Mutating an antibody Fv against a SPOR domain-containing protein

Target, a SPOR domain-containing protein from Sphingomonadales: MDITKIEVPRERNEPVSPPPTLAHPARHWVQVATGKDISALAFDWRRIARKADKLLDGKGPFTTPWVEANRLLAGPYDTASAARLVVNQLKENGIDSFTFTSDAGQEIAPLD

Starting Fv: VH: EVQLVESGPALVKPTQTLTLTCSFSGFSVSTTAVNVSWIRQPPGKALEWLALIQDTGNGTYITYSSSLKTRLTISKDTSKSQVVLTMTNMDPVDTATYYCARLGIFYRTPFAALDLWGRGTLVTVSS VL: QPVLTQPPSASGTPGQRVTISCSGSSSNFGIDNVSWYQQVPGTAPKLLIYGNDKRPSGVPDRFSGSKSATSASLAISGLQSEDEADYYCAAYDNSVGPSTVFGGGTKLTVL

The two are predicted to dock like this:
């Protein structure tokens, strides 16, 4: 094996500048689904938001890469407690979710 | 069927560098989306997570156990369907079975888990 | 550092229901994404439960998971001799980074 052909993964990606988030502290989110296909995530968002009975109004959708796919996120929320309350409320509507806290300045893109 | 197999030396002397390879085989030989975690287990003790390498649409992400970060390096060789872990300055307390495992996503849910494990390889660190 | 606490051992007789607990160490440690792994002696761990209470294909429905705010539980109903194994909970929790945190494991003995 030629050692110059081994990819050396970066410990952290340099962000591509989506416009709104770089001035903000760490932010709190609620992850509601995963998927590889952005258009399928847009469909999933509409289904989940409808089932959530306004709990997610004005709160998304957002995406960021995760594992082999993308997170589908609601947020941002001001505190971890606020995000956890939403997780509990979504569960009452039969929606699985969990909280995710982004690093300060981490790029999380609106899903247009 | 998809399989993971760990390989590496069974015996390492203190201070040496350990190199372990996780090899994939199965249905898809195109393994560009390779998401592998390394976990170790000292004899009779609990599982301990070591590292994760994720291949995403925006590049490769790597995360290390914070306590072991300075000793670990993980990389992948997509041409060979392999992930390689190195651990420097081995000590007898690092004696363990080392596993590689796939981090799998359960689509249409928010969840992921280690859904496929290799059989493990025992590494003994002794003078 | 966050800790997932499990009892070191559990036991039951065939046909009984056994539960194994997994507790988070603090109010900042949210266990919203718990997995359970079964490890038969001499073998690698196997995924048993993901997403707190979901069974992957091939796992019998006598295994079930549940959780509360800081605690998770694995239940095994209709206990069988082949259920004798070590059981680990694990959580994906952003408070320790984007990594998996394992419990200490529970050795289940079938009497």

Numbering is sequential along each chain. Antibody residues are marked heavy or light; all others are the target's. The starting Fv covers strands bearing Q31 to G35, P65, W66, R71, F98 and F100, along with loop residues K36, V67, E68 and D96 and helical residues D44 and R84. Every structure and outcome here is a computed estimate, presumably reasonable but never measured. Each mutant is compared with the template, the best design so far.

Mutant 1. In heavy T56I + heavy F111V, the original threonine rests on P65 and the phenylalanine on D96 and F98. Would these mutations give a firmer hold? Result: No, the predicted hold is far weaker. No reliable pose emerges, so contacts cannot explain the loss or assign it to either mutation.

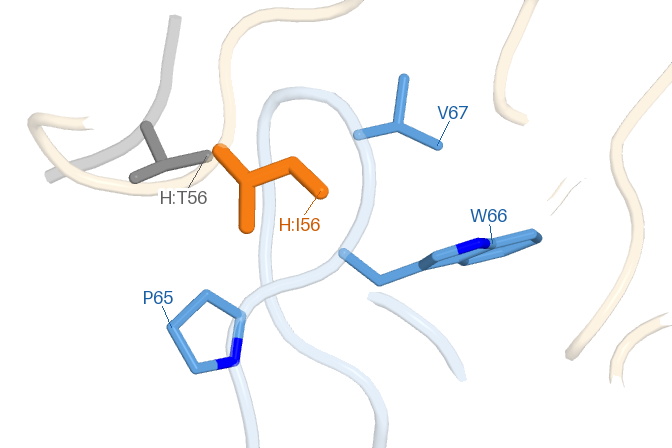
Heavy T56I beside target P65, W66 and V67, with the old side chain gray, the new one orange and target residues blue. Throughout, dashed lines are the polar contacts of just the one model drawn; only those that persist from model to model count as bonds in the text.

Mutant 2. Light V96P replaces a CDR-L3 valine that has no lasting target contact. Does it hurt binding? Result: No, it is predicted to help greatly, and this mutant becomes the template. The proline makes no steady contact either, but light N94 gains F98 and the heavy F106 backbone hydrogen-bonds to T34, while heavy T56 eases off P65. Proline restricts the backbone, so it may act indirectly by settling the loop.

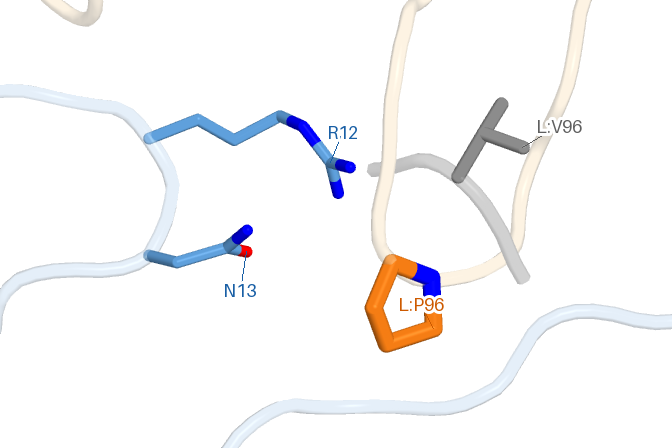
Light V96P with target R12 and N13.

Mutant 3. Light N94W enlarges a residue lying against F98 and F100. Does it improve affinity? Result: No, predicted affinity drops sharply. The tryptophan keeps F98 but trades F100 for W66, and heavy Y107 stops resting on E68. The large ring probably fits poorly here, despite its aromatic neighbours.

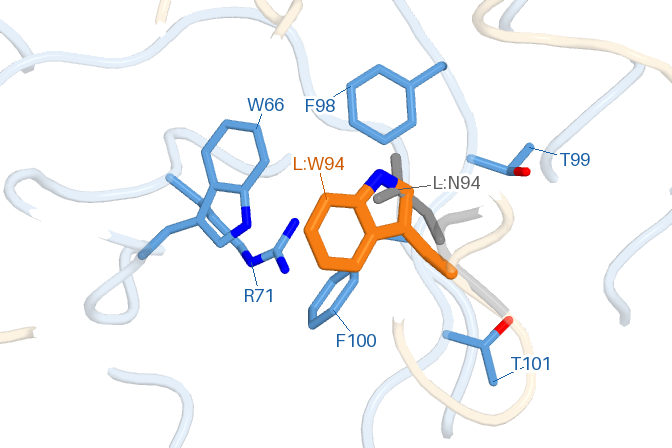
Light N94W among target W66, R71, F98 and F100.

Mutant 4. Heavy I53V + heavy Y107R changes an isoleucine without steady target contact and a tyrosine that lies on K36 and E68, hydrogen-bonding to the latter. Would we regret ordering it? Result: Probably; modelled binding is much worse. The valine stays off the target, the arginine only grazes T34, and heavy I105 loses T34. Positive charge near K36 may be unwelcome, though the mutations are not tested separately.

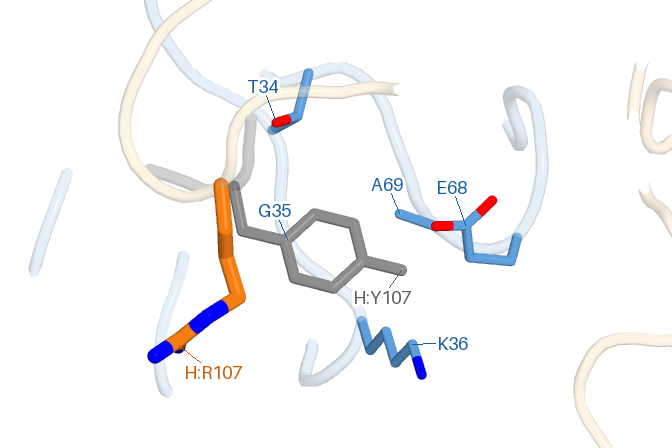
Heavy Y107R near target T34, K36 and E68.

Mutant 5. In heavy Y61F + heavy T109S, the original tyrosine brushes E11 and R12, and the threonine pairs backbone to backbone with T34. Should this mutant bind worse than the template? Result: Yes, far worse in the prediction. The phenylalanine skims R10. The serine keeps a hydrogen bond to T34 but loses the backbone pairing, as does heavy R108, whose salt bridge to D44 also breaks. Threonine's branched side chain may help shape CDR-H3, but either mutation could contribute.

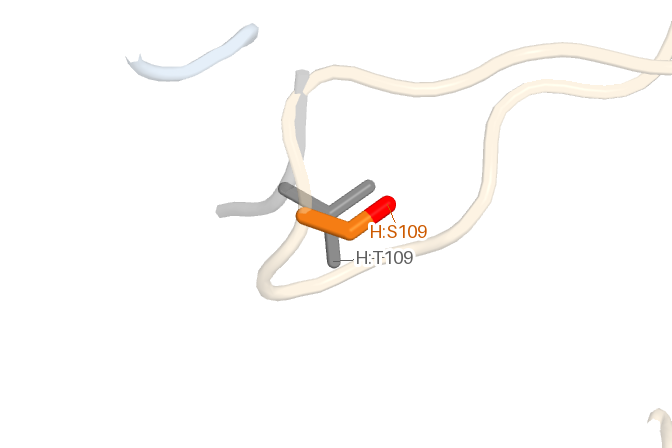
Heavy T109S, with no target residue close enough to draw.

Mutant 6. Heavy P110L + light G97K replaces a proline nestled among Q31, V32 and D96 to F98, and a glycine with no regular contact. How would binding shift? Result: It is expected to weaken greatly. The leucine adds A33 but loses the proline's backbone hydrogen bond to Q31, and the lysine just reaches D103. Light P96 gains F100 and Q106, yet heavy I105, F106 and R108 lose contacts with T34. Extra packing apparently cannot offset disturbed backbone bonding.

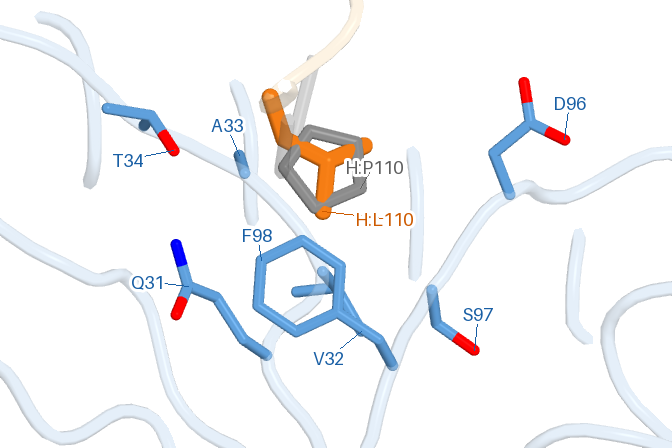
Heavy P110L with target Q31 to T34 and D96 to F98.

Mutant 7. Heavy T60A + heavy P110S alters a threonine lacking steady contact and the same proline, bonded to Q31. Would the Fv hold on more firmly? Result: No, its computed hold is much looser. There is no dependable pose to inspect. Both mutants lacking this proline fare badly, suggesting that its rigid ring matters, although each carries another mutation.

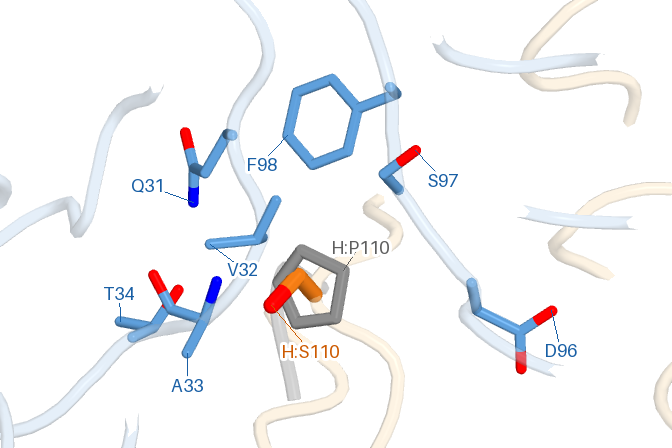
Heavy P110S with target Q31 to T34 and D96 to F98.

Mutant 8. Heavy N35S shortens a CDR-H1 residue that touches V67 and hydrogen-bonds to E68. Does it hurt binding? Result: Yes, predicted binding suffers. The serine loses E68 and scarcely reaches V67. Heavy Q54 and L103 engage V67, but heavy F106 and R108 lose their bonds to T34, and the D44 salt bridge goes. A looser fit at V67 may unsettle CDR-H3.

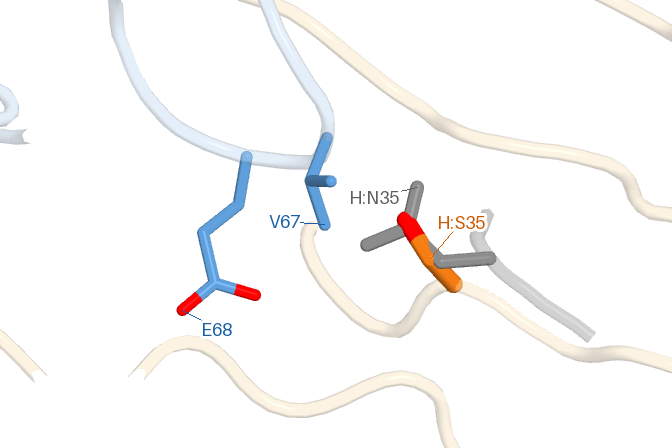
Heavy N35S beside target V67 and E68.

Mutant 9. Heavy T56F + heavy Y107R replaces a threonine grazing P65 and V67, and the tyrosine on K36 and E68. Does affinity improve? Result: No, computed affinity falls. The phenylalanine lies against P65 and W66, but the arginine merely brushes T34 and the pose shifts. Arginine near K36 is again a suspect, though not isolated.

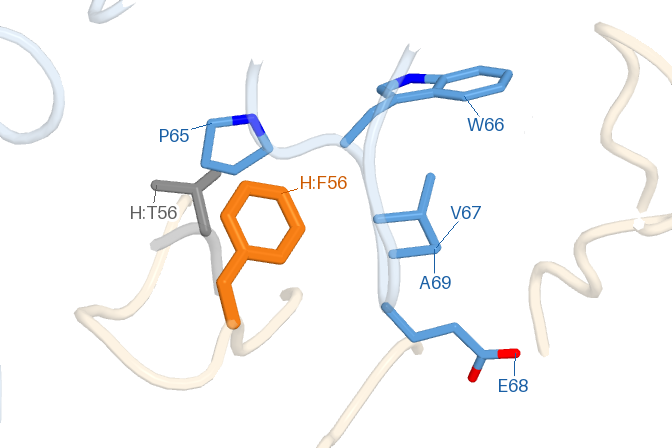
Heavy T56F along target P65 to A69.

Mutant 10. Heavy Y107D + light N94D puts acids in place of the tyrosine on K36 and E68 and the asparagine on F98 and F100. Would this be an order to regret? Result: Not really; predicted binding is about the same, and the template stays. Heavy D107 only skims T34 to K36. Light D94 keeps F100, forms a salt bridge with R71 and pairs with the T101 backbone, while light S95 bonds to T99. These gains may offset the lost tyrosine, or aspartate may simply be tolerated beside K36.

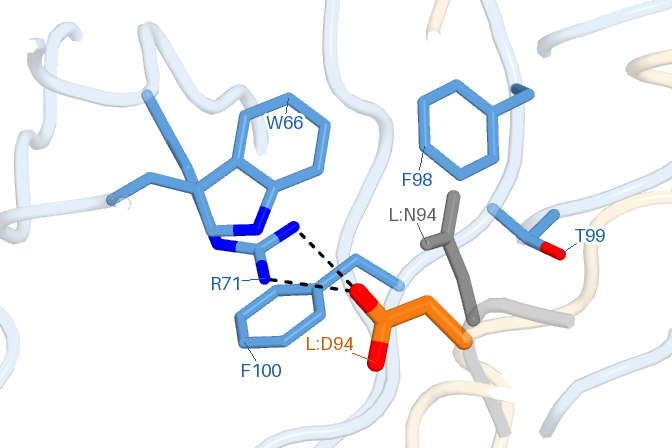
Light N94D near target R71, F98, T99 and F100.

Mutant 11. Light D32N neutralizes an aspartate that bridges to R84 and leans on F98. Should it bind worse than the template? Result: No, it is expected to bind about equally, and it is not kept. The asparagine lightly touches V87, S97 and F98, and light Y92 leaves W66. The salt bridge seems dispensable, perhaps because water competes for these charges.

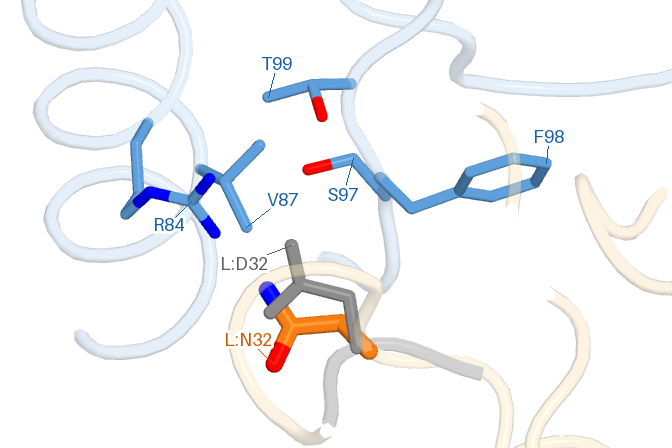
Light D32N with target R84, V87, S97 and F98.

Mutant 12. Heavy N35A + heavy Q54E changes the asparagine contacting V67 and E68, and a glutamine just within reach of W66 and V67. How would binding shift? Result: It is predicted to strengthen, and this mutant becomes the template. The alanine gives up the E68 bond but stays against V67. The glutamate forms salt bridges with R12 and R71, hydrogen-bonds to W66 and rests on V67; light S95 also bonds to T101. Charge pairing plausibly drives the gain, but neither mutation is tested alone.

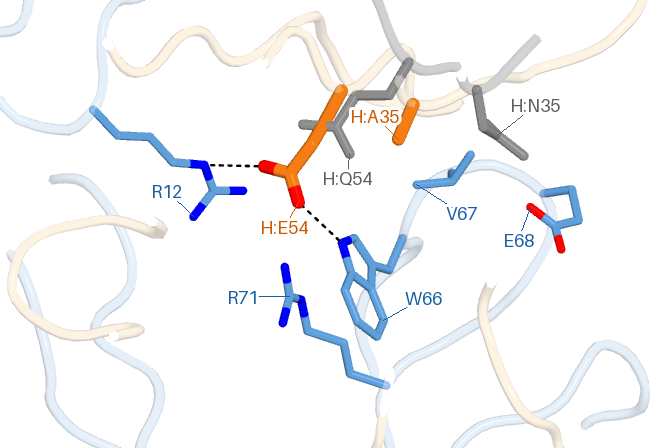
Heavy N35A + heavy Q54E among target R12, W66, V67, E68 and R71.

Mutant 13. Light N33M + light S95Y replaces an asparagine grazing F98 and the serine bonded to T101. Would the grip be firmer? Result: No, the modelled grip is about as firm as before, so the template stands. The methionine settles on F98 and the tyrosine on H28, A80 and T101. However, heavy P110 and F111 lose F98, and light D32 loses its R84 salt bridge. Gains and losses seem to cancel.

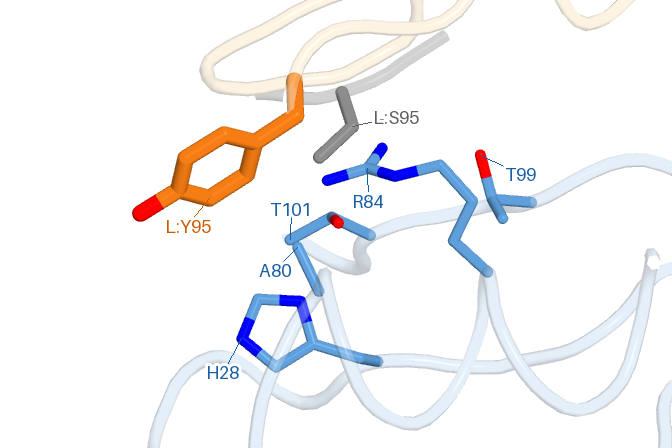
Light S95Y near target H28, A80 and T101.

Mutant 14. Heavy V34L lengthens a side chain in marginal contact with V67. Does it hurt binding? Result: No, computed binding is essentially unchanged, and the mutation is left behind. The leucine's contact is equally faint, and heavy A33 slips off V67. The added length appears to offer nothing.

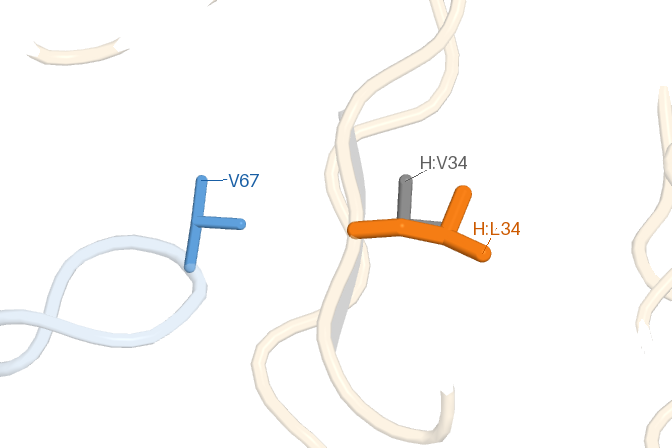
Heavy V34L beside target V67.

Mutant 15. Heavy Y61G removes a ring lying against R10 and R12. Does it improve affinity? Result: No, predicted affinity is steady, and the template remains. The glycine has no stable contact, heavy T56 loses W66, and heavy N58 gains Q106. The ring's contact with this target loop probably contributes little.

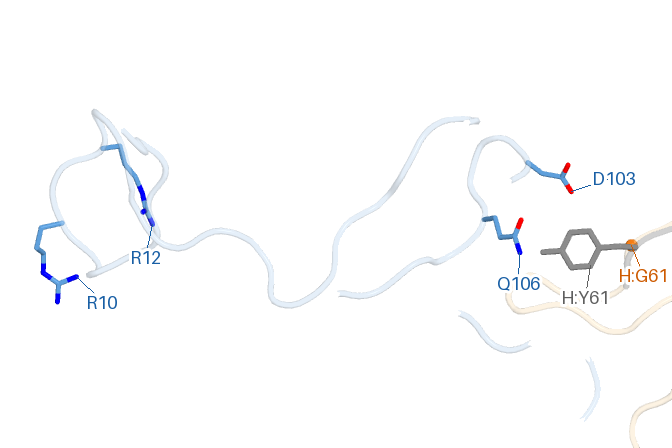
Heavy Y61G with target R10, R12, D103 and Q106.

The best design overall, predicted to bind far better than the start, carries heavy N35A + heavy Q54E + light V96P: VH: EVQLVESGPALVKPTQTLTLTCSFSGFSVSTTAVAVSWIRQPPGKALEWLALIEDTGNGTYITYSSSLKTRLTISKDTSKSQVVLTMTNMDPVDTATYYCARLGIFYRTPFAALDLWGRGTLVTVSS VL: QPVLTQPPSASGTPGQRVTISCSGSSSNFGIDNVSWYQQVPGTAPKLLIYGNDKRPSGVPDRFSGSKSATSASLAISGLQSEDEADYYCAAYDNSPGPSTVFGGGTKLTVL

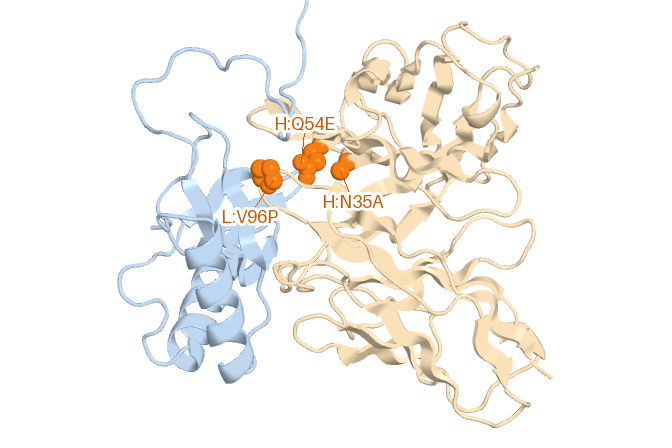
The final complex, with the target pale blue, the binder pale orange and side chains that differ from the start as orange spheres.

What does this target want? The predictions favor a CDR-H3 whose backbone hydrogen-bonds to T34 and Q31, apparently supported by threonine at heavy 109 and proline at heavy 110. Around them, hydrophobic heavy I105, F111 and A112 cover W66, V67 and F98, heavy Y107 meets K36 and E68, and heavy R108 pairs with D44. They also favor proline at light 96, probably for loop shape, and the combination of an acid at heavy 54, facing R12 and R71, with a small nonpolar residue at heavy 35 against V67. Light 94 suits a compact polar side chain beside F100.

The predictions disfavor tryptophan at light 94 and serine at heavy 35. On the evidence of paired mutations, they also argue against arginine at heavy 107 and against replacing heavy T109, P110 or F111. The charge at light 32 and the ring at heavy 61 appear optional, and extra bulk at heavy 34 or at light 33 and 95 brings no predicted gain.